The target is acyl-coenzyme A thioesterase 13 from Pentapetalae.

Target sequence: MEDDIPQKARKLLEGLSKGLGHELEAVTLEGMQVELAQKGLIRCNFVIPKHLSDQDGNWQAGAIAVLVDNVGAAAIFSSFGHLKASVAFDISYYSTAKIQEEVEIEAKVAGHKGKLASVVVKIKKKDSGEMIAMGKQWMTSVNVPQLSRL

Starting minibinder sequence: VLHVRVTIDYSDDIDDEDDVDAVDRVLKELLFNLLSPFTPDSPVDPDYVAVVKGTVIKITVYN

Modelled complex:
Amino acid sequence: MEDDIPQKARKLLEGLSKGLGHELEAVTLEGMQVELAQKGLIRCNFVIPKHLSDQDGNWQAGAIAVLVDNVGAAAIFSSFGHLKASVAFDISYYSTAKIQEEVEIEAKVAGHKGKLASVVVKIKKKDSGEMIAMGKQWMTSVNVPQLSRL
Amino acid sequence: VLHVRVTIDYSDDIDDEDDVDAVDRVLKELLFNLLSPFTPDSPVDPDYVAVVKGTVIKITVYN
């Protein structure tokens, strides 16, 4: 049933948030909560832990990048029922968040054409709505991509 | 405003999910390690390139 695909995407992210993925995903995503999982839309909440912050108490840009990549991929999965491979990926960092602040991560599939699908990931401070970062990610079908012939 | 752009040019030799996962693993580690100790005084290398089984990952960081 297609109703099961968003629940599978939720369970994949919940597994990562509990440390079931690779060590890097376990370090960067632990404690993240999935608020909403629908076809082509994932929304998560995350409270910035000390171990992902720099010496000034700001959420590390590399941790944000890994989180954008994983939540974006989960949104793609929630639409198509399978994982795709990253082809291109842009992140813009507008501001930062401090230890203990809560942020909202929302990934929404923006479209698809042929083997390519796109997703936009927005990260905002939950209390103010201030934009922290925005990611744009393009992914292709895993079935032997021939990137020079797209 | 800090911007990061990534492109991944897959080798014709990539033909299964294990090869794609290896590329994804390297990409995530590069993004984390390149960006996580960011400070205003850190040298900015405008282009970073990694090759994984013929697949080219290019990361550009700019203002």
């Amino acid at each position: 049933m297609e109703d099961d695909i968003p629940q599978k995407a939720r369970k994949l992210l919940e597994g990562l948030s509990k440390g079931l993925g690779h060590e890097l995903e376990a370090v960067t995503l632990e404690g993240m909560q999935v608020e909403l999982a629908q076809k082509g839309l994932i929304r998560c909440n995350f409270v910035i832990p000390k171990h992902l912050s720099d010496q000034d108490g700001n959420w590390q840009a590399g941790a944000i990048a890994v989180l954008v990549d994983n939540v974006g991929a989960a949104a793609i999965f929630s639409s198509f029922g399978h994982l795709k491979a990253s082809v291109a990926f842009d992140i813009s960092y507008y501001s930062t968040a401090k230890i203990q602040e809560e942020v909202e991560i929302e990934a929404k599939v923006a479209g698809h054409k042929g083997k390519l699908a796109s997703v936009v990931v927005k990260i905002k401070k939950k209390d103010s709505g201030e934009m922290i970062a925005m990611g744009k990610q393009w992914m292709t079908s895993v079935n032997v991509p021939q990137l020079s012939r797209l | 405003v800090l911007h990061v752009r990534v492109t991944i040019d897959y080798s014709d030799d990539i033909d299964d999910e294990d090869d794609v996962d290896a590329v994804d693993r390297v990409l995530k580690e590069l993004l984390f390690n390149l960006l996580s100790p960011f400070t205003p005084d850190s040298p900015v290398d405008p282009d970073y390139v990694a090759v994984v089984k013929g697949t080219v990952i290019k990361i550009t960081v700019y203002n």

No measurements enter this account: every structure and every effect on binding is a prediction.

## Design 1: L2Y, F32Y

In the starting binder, Leu2 pairs its backbone with the target's Tyr93 and rests against it, while the helical Phe32 lies on the target's Leu24, Thr28, Gly62, Ala63 and Val66. The predicted effect of changing both to tyrosine is positive. Both keep their contacts, and Tyr32 adds a hydrogen bond to the target's Gln60, a plausible source of the gain. This design becomes the template, the best so far, on which further mutations are made.

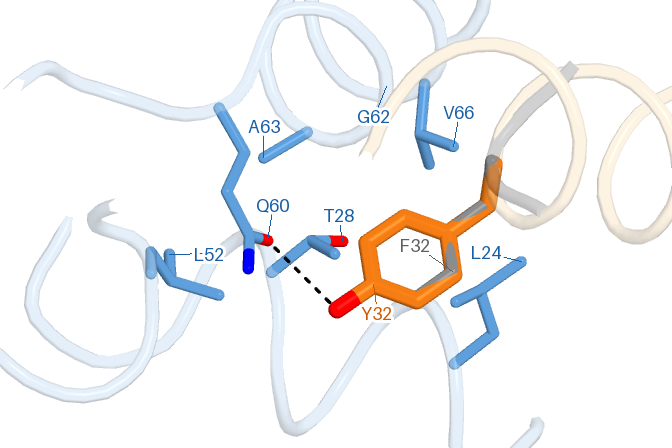
F32Y near the target's Leu24, Thr28 and Gln60, with the old side chain gray, the new one orange and target residues blue. The close-ups each come from a single predicted structure, whose polar contacts are dashed; the description keeps to bonds found in a majority of the models.

## Design 2: Y2L, L27F, D45S

The binder's Tyr2 lies on the target's Tyr93 and its Leu27 on Phe89, while Asp45 has no lasting partner. These mutations are predicted to strengthen binding, and all pass into the new template. Leu2 keeps only the backbone bond and Ser45 makes no steady contact, but Phe27 spans the target's Asp69, Ser86 and Phe89. Its broad ring probably fills this space better, although binder Pro40 also gains contact with target Tyr93 and Tyr94.

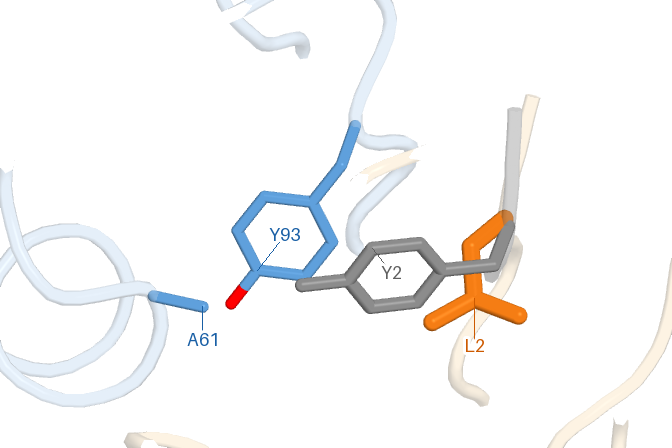
Y2L beside the target's Ala61 and Tyr93.

## Design 3: L2V, V6A, I8V

Binder residues Leu2, Val6 and Ile8 form backbone hydrogen bonds with the target's Tyr93, Phe89 and Val87, respectively. Val6 also presses against Phe89, and Ile8 against Ser86 and Val87. Shortening all three is predicted to be very harmful, so the template is unchanged. The backbone bonds survive, but Ala6 loses its side-chain contact with Phe89 and Val8 no longer reaches Ser86. Strand pairing apparently needs nonpolar packing to support it.

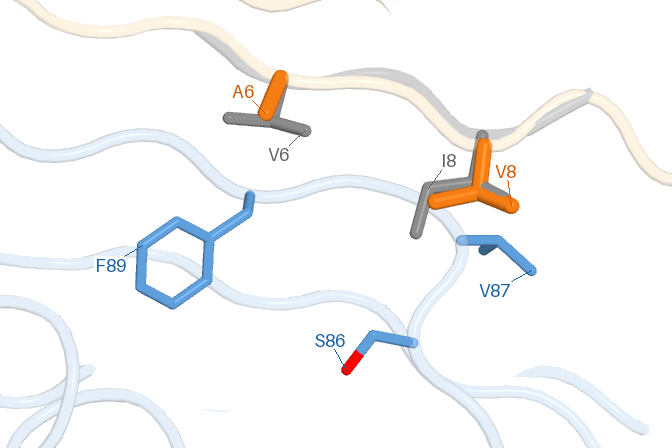
V6A and I8V with the target's Ser86, Val87 and Phe89.

## Design 4: V4L, R25H, Y32A

The binder's Val4 pairs with the target's Ile91, Arg25 engages its His22 and Glu25, and Tyr32 covers the patch around its Thr28 and Gly62. The predicted effect is strongly negative. Leu4 preserves the Ile91 contacts, but His25 has no steady partner and Ala32 reaches only the target's Leu24. Losing a salt bridge and an aromatic surface together probably explains the result.

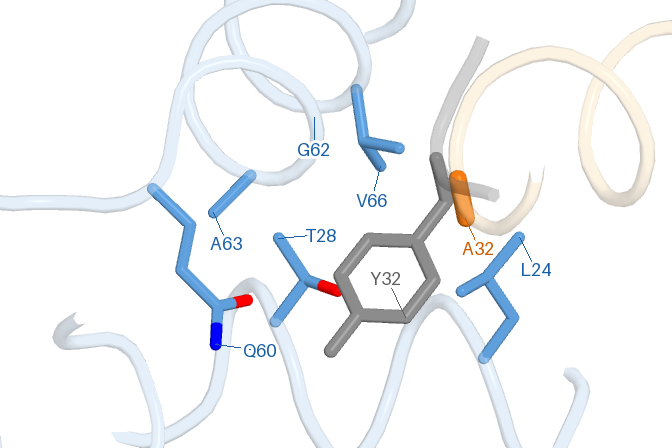
Y32A among the target's Leu24, Thr28, Gln60 and Gly62.

## Design 5: V6W, R25K, S36K

In the template, Val6 sits on the target's Phe89, Arg25 bonds to its His22 and Glu25, and Ser36 touches its Gln60. This combination is predicted to weaken binding greatly. Trp6 extends to the target's Ile91, displacing binder Val4 from that contact, perhaps through crowding. Lys36 still meets Gln60, but Lys25 holds neither of arginine's partners, suggesting that positive charge alone is insufficient.

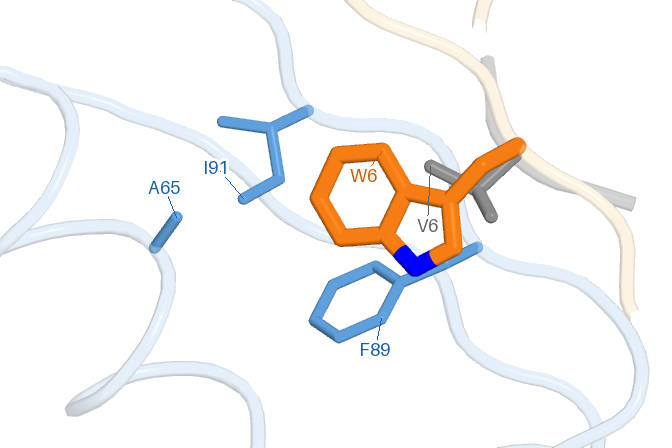
V6W beside the target's Ala65, Phe89 and Ile91.

## Design 6: V6Q, D15P, L35A

The binder's Val6 contacts the target's Phe89, Asp15 has no steady partner, and Leu35 only grazes the surface near target Ala61. Together the mutations are predicted to be very harmful. Pro15 finds the target's Thr140 and Asn143, and Ala35 settles on Ala61, but Gln6 retains only its backbone bond. A polar amide is probably a poor neighbour for the Phe89 ring.

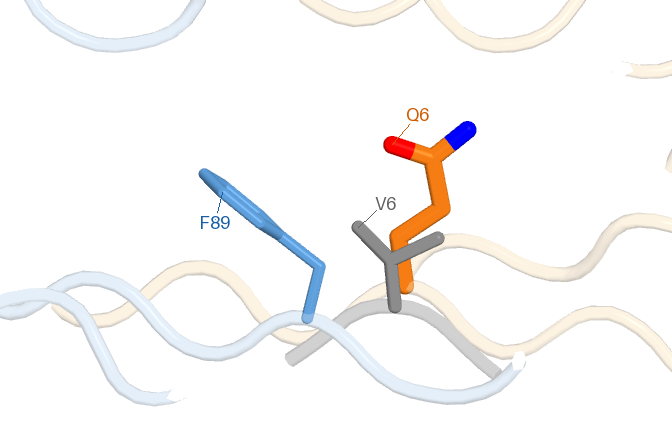
V6Q next to the target's Phe89.

## Design 7: L2V, R5Q

Binder Leu2 is backbone-paired with the target's Tyr93, and binder Arg5 forms a salt bridge with its Asp90. A large negative effect is predicted. Val2 keeps the pairing, whereas neutral Gln5 scarcely reaches Asp90. The missing charge pair is the clearest explanation, though valine at position 2 may contribute.

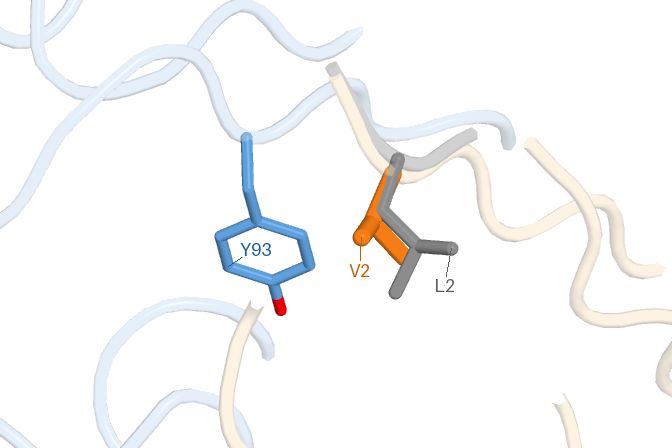
L2V beside the target's Tyr93.

## Design 8: S36N, P46A

The binder's Ser36 rests on the target's Gln60, and Pro46 lies in a loop without lasting target contact. The pair is predicted to weaken binding. Asn36 keeps Gln60 and adds a hydrogen bond to the backbone of target Gly62, while Ala46 stays free. Binder Phe27 loses touch with target Ser86, but the contacts offer no clear explanation.

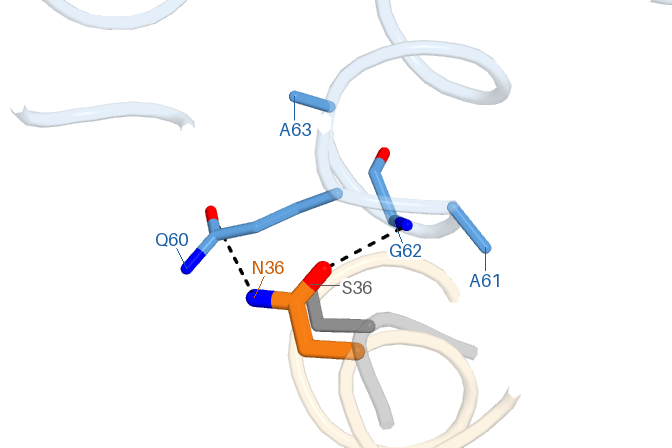
S36N with the target's Gln60, Ala61, Gly62 and Ala63.

## Design 9: E17P, K28E

In the template, Glu17 has no steady partner, while Lys28 lies against the target's Glu25 and forms a salt bridge with its Asp69. The predicted effect is strongly negative. Glu28 hydrogen-bonds to the target's Asn70 but places a negative charge beside both acidic residues, making repulsion the likely cause. Pro17 stays off the target, though proline may disturb its helix.

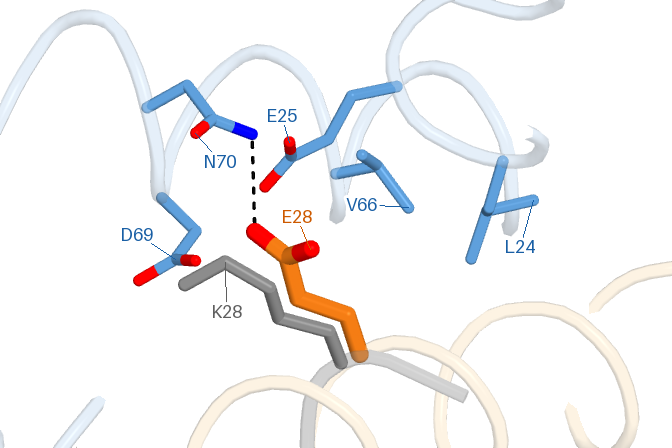
K28E near the target's Glu25, Asp69 and Asn70.

## Design 10: V4I, E17V, L31F

The binder's Val4 leans on the target's Ile91, Glu17 is free, and Leu31 fits against target Ala65 and Phe89. These mutations are predicted to be harmful. Ile4 shifts its side-chain contact to the target's Tyr93, Val17 meets its Leu147, and Phe31 keeps leucine's partners. The added bulk may fit poorly, but no single cause stands out.

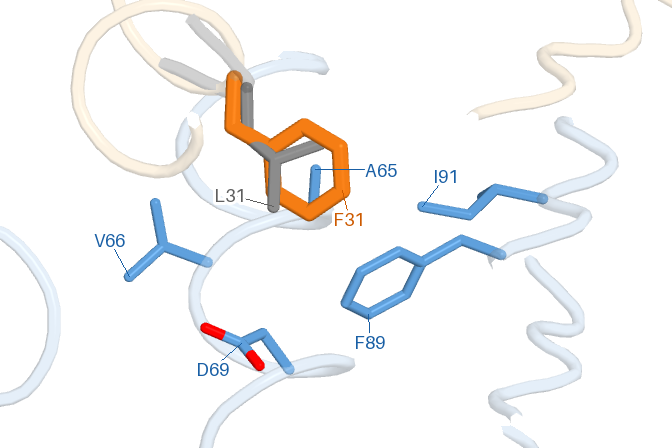
L31F among the target's Ala65, Val66, Asp69, Phe89 and Ile91.

## Design 11: I8L, S36Y

Binder Ile8 contacts the target's Ser86 and Val87, and binder Ser36 its Gln60. Replacing both is predicted to weaken binding. Leu8 and Tyr36 keep the same partners, so the contacts do not explain the loss. Leucine's lower preference for strands is one possibility.

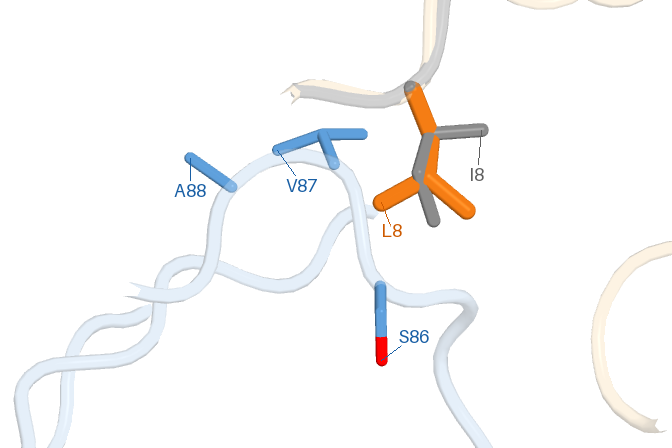
I8L beside the target's Ser86, Val87 and Ala88.

## Design 12: T7V, F27M

The template's Thr7 just brushes the target's Val87 and Ala88, whereas Phe27 lies across its Asp69, Ser86 and Phe89. The change is predicted to be very harmful. Val7 remains peripheral, while Met27 loses Phe89 and hardly meets the other two residues. A flexible chain seems a poor substitute for the flat ring.

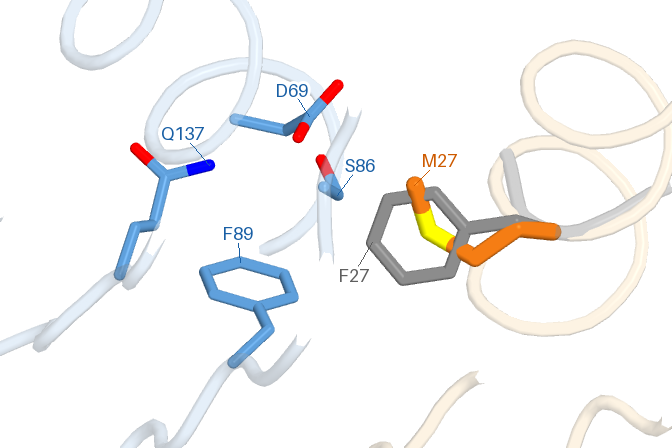
F27M with the target's Asp69, Ser86, Phe89 and Gln137.

## Design 13: P37N, P40F

Of these two prolines in a binder loop, Pro37 has no steady contact and Pro40 nestles against the target's Tyr93, Tyr94, Ser95 and Thr96. Their replacement is predicted to weaken binding markedly. Neither Asn37 nor Phe40 holds on to the target. The rigid prolines probably shape the loop so that it can dock.

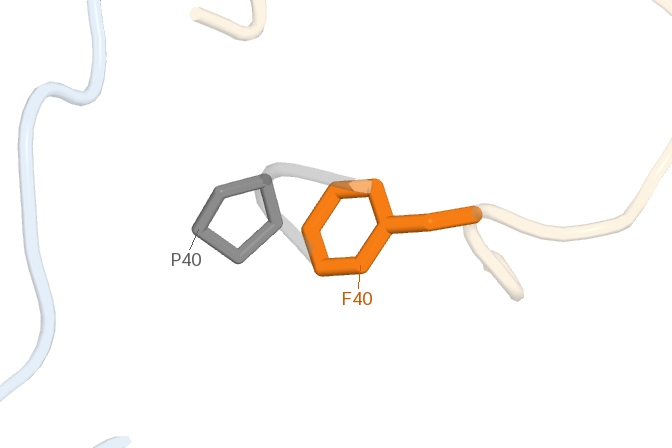
P40F, with the old binder laid onto the new pose and no target residue close enough to be drawn.

## Design 14: L31Q, L35R

The binder's Leu31 sits on the target's Ala65 and Phe89, and Leu35 skims its Ala61, Gly62, Ala65 and Tyr93. The predicted effect is large and negative. Gln31 trades its nonpolar partners for a hydrogen bond to target Asp69, Arg35 makes little contact, and binder Tyr32 loses its bond to Gln60. This largely hydrophobic surface appears ill suited to polar side chains.

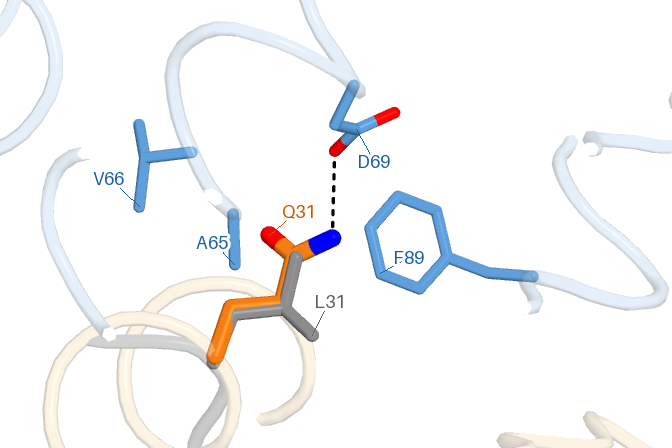
L31Q near the target's Ala65, Val66, Asp69 and Phe89.

## Design 15: R25H, K28E

Binder Arg25 and Lys28 form salt bridges with the target's Glu25 and Asp69, respectively, and Arg25 also bonds to its His22. The two mutations are predicted to be highly harmful. His25 merely touches His22, and Glu28 again faces both acids while bonding to target Asn70. As design 9 suggests, that bond seems unable to compensate for the reversed charge.

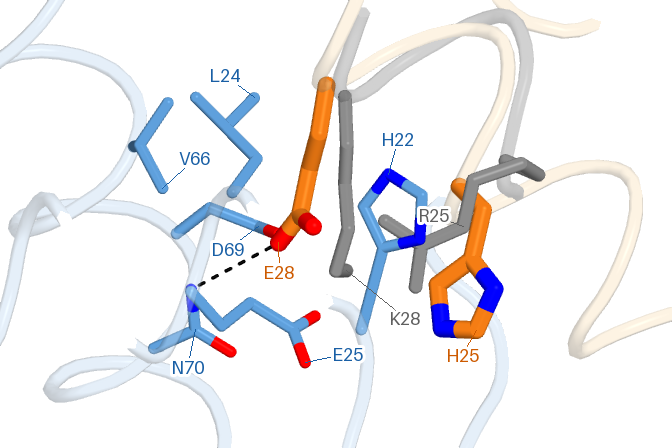
K28E and R25H with the target's His22, Glu25, Asp69 and Asn70.

## Design 16: H3F, E29F, S36F

In the template, His3 hydrogen-bonds to the target's Ser92, Glu29 grazes its Leu24, and Ser36 meets its Gln60. Phenylalanine at all three sites is predicted to weaken binding greatly. Phe3 touches Ser92 but cannot supply the hydrogen bond, and the other rings gain no partners. Binder Pro40 also loses target Tyr93 and Tyr94, perhaps because bulk at position 36 disturbs the following loop.

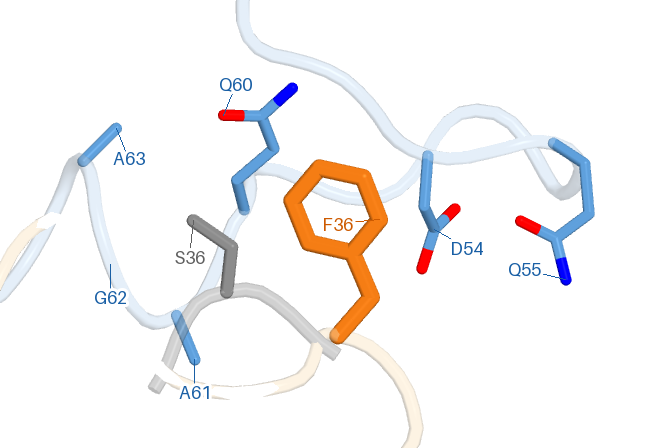
S36F near the target's Asp54, Gln55 and Gln60.

## Design 17: R5Q, F27K, F38G

The binder's Arg5 pairs with the target's Asp90, Phe27 covers its Asp69, Ser86 and Phe89, and Phe38 lightly touches its Ala61. The predicted effect is negative. Gln5 loses the salt bridge and Gly38 has no steady contact. Lys27 gives up Phe89 but bonds to the target's Ser86 and Gln137 and takes over the Asp69 salt bridge from binder Lys28. These polar contacts may explain why the penalty is smaller than in design 12.

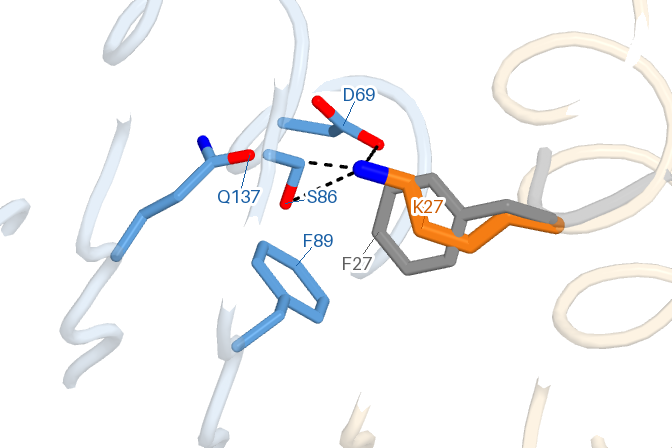
F27K among the target's Asp69, Ser86, Phe89 and Gln137.

## Design 18: V6I, T7E, R25Y

Binder Val6 rests on the target's Phe89, Thr7 lies near its Val87 and Ala88, and Arg25 engages its His22 and Glu25. This set is predicted to be very harmful. Ile6 keeps Phe89 and Glu7 stays marginal, while Tyr25 touches His22 without a hydrogen bond or salt bridge. Losing arginine's polar interactions is again a likely cause, though the other mutations may share in it.

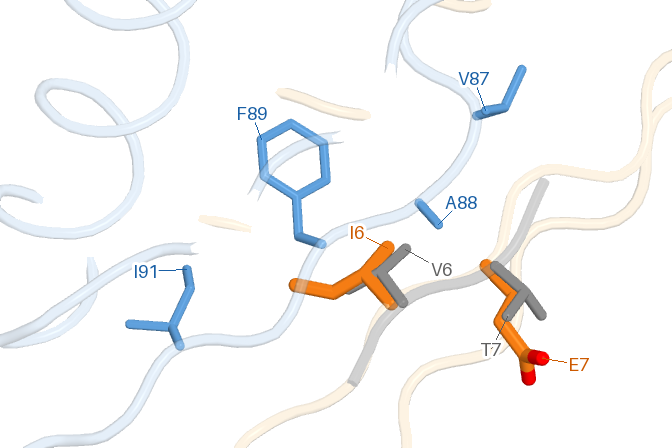
V6I and T7E beside the target's Val87, Ala88, Phe89 and Ile91.

## What the predictions favor

Design 2 is the best overall. It differs from the starting binder by L27F, F32Y and D45S, has a confidently modelled interface, and is predicted to bind much more strongly.

Final sequence: VLHVRVTIDYSDDIDDEDDVDAVDRVFKELLYNLLSPFTPDSPVSPDYVAVVKGTVIKITVYN

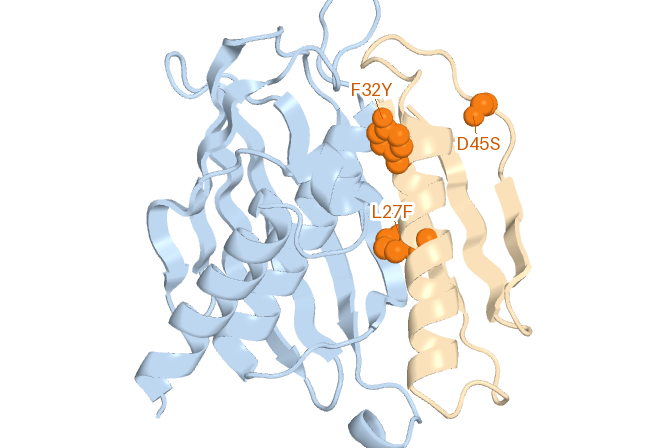
The final complex, with the target pale blue, the binder pale orange and the side chains that differ from the start as orange spheres.

Because the mutations come in groups, preferences at single positions remain inferences. The predictions favor a binder strand paired along the target's Val87 to Tyr93, with compact, branched nonpolar side chains at binder positions 4, 6 and 8. On the strand's other face, His3 and Arg5 suit the target's Ser92 and Asp90. In the binder's loops, Tyr10 holds the target's Ser86 and Val87, and Pro40 meets its Tyr93 to Thr96.

On the binder's helix, the predictions favor an aromatic ring at position 27 and leucine at 31 against the target's Phe89, and tyrosine at 32 to combine packing with a hydrogen bond to its Gln60. Arg25 and Lys28 complement the target's acidic Glu25 and Asp69, and a small serine is preferred at 36. They disfavor negative charge at binder position 28, loss of the arginines at 5 and 25, polar side chains at 6 and 31, shrinking the residues at 6, 8 and 32, and replacing the prolines at 37 and 40.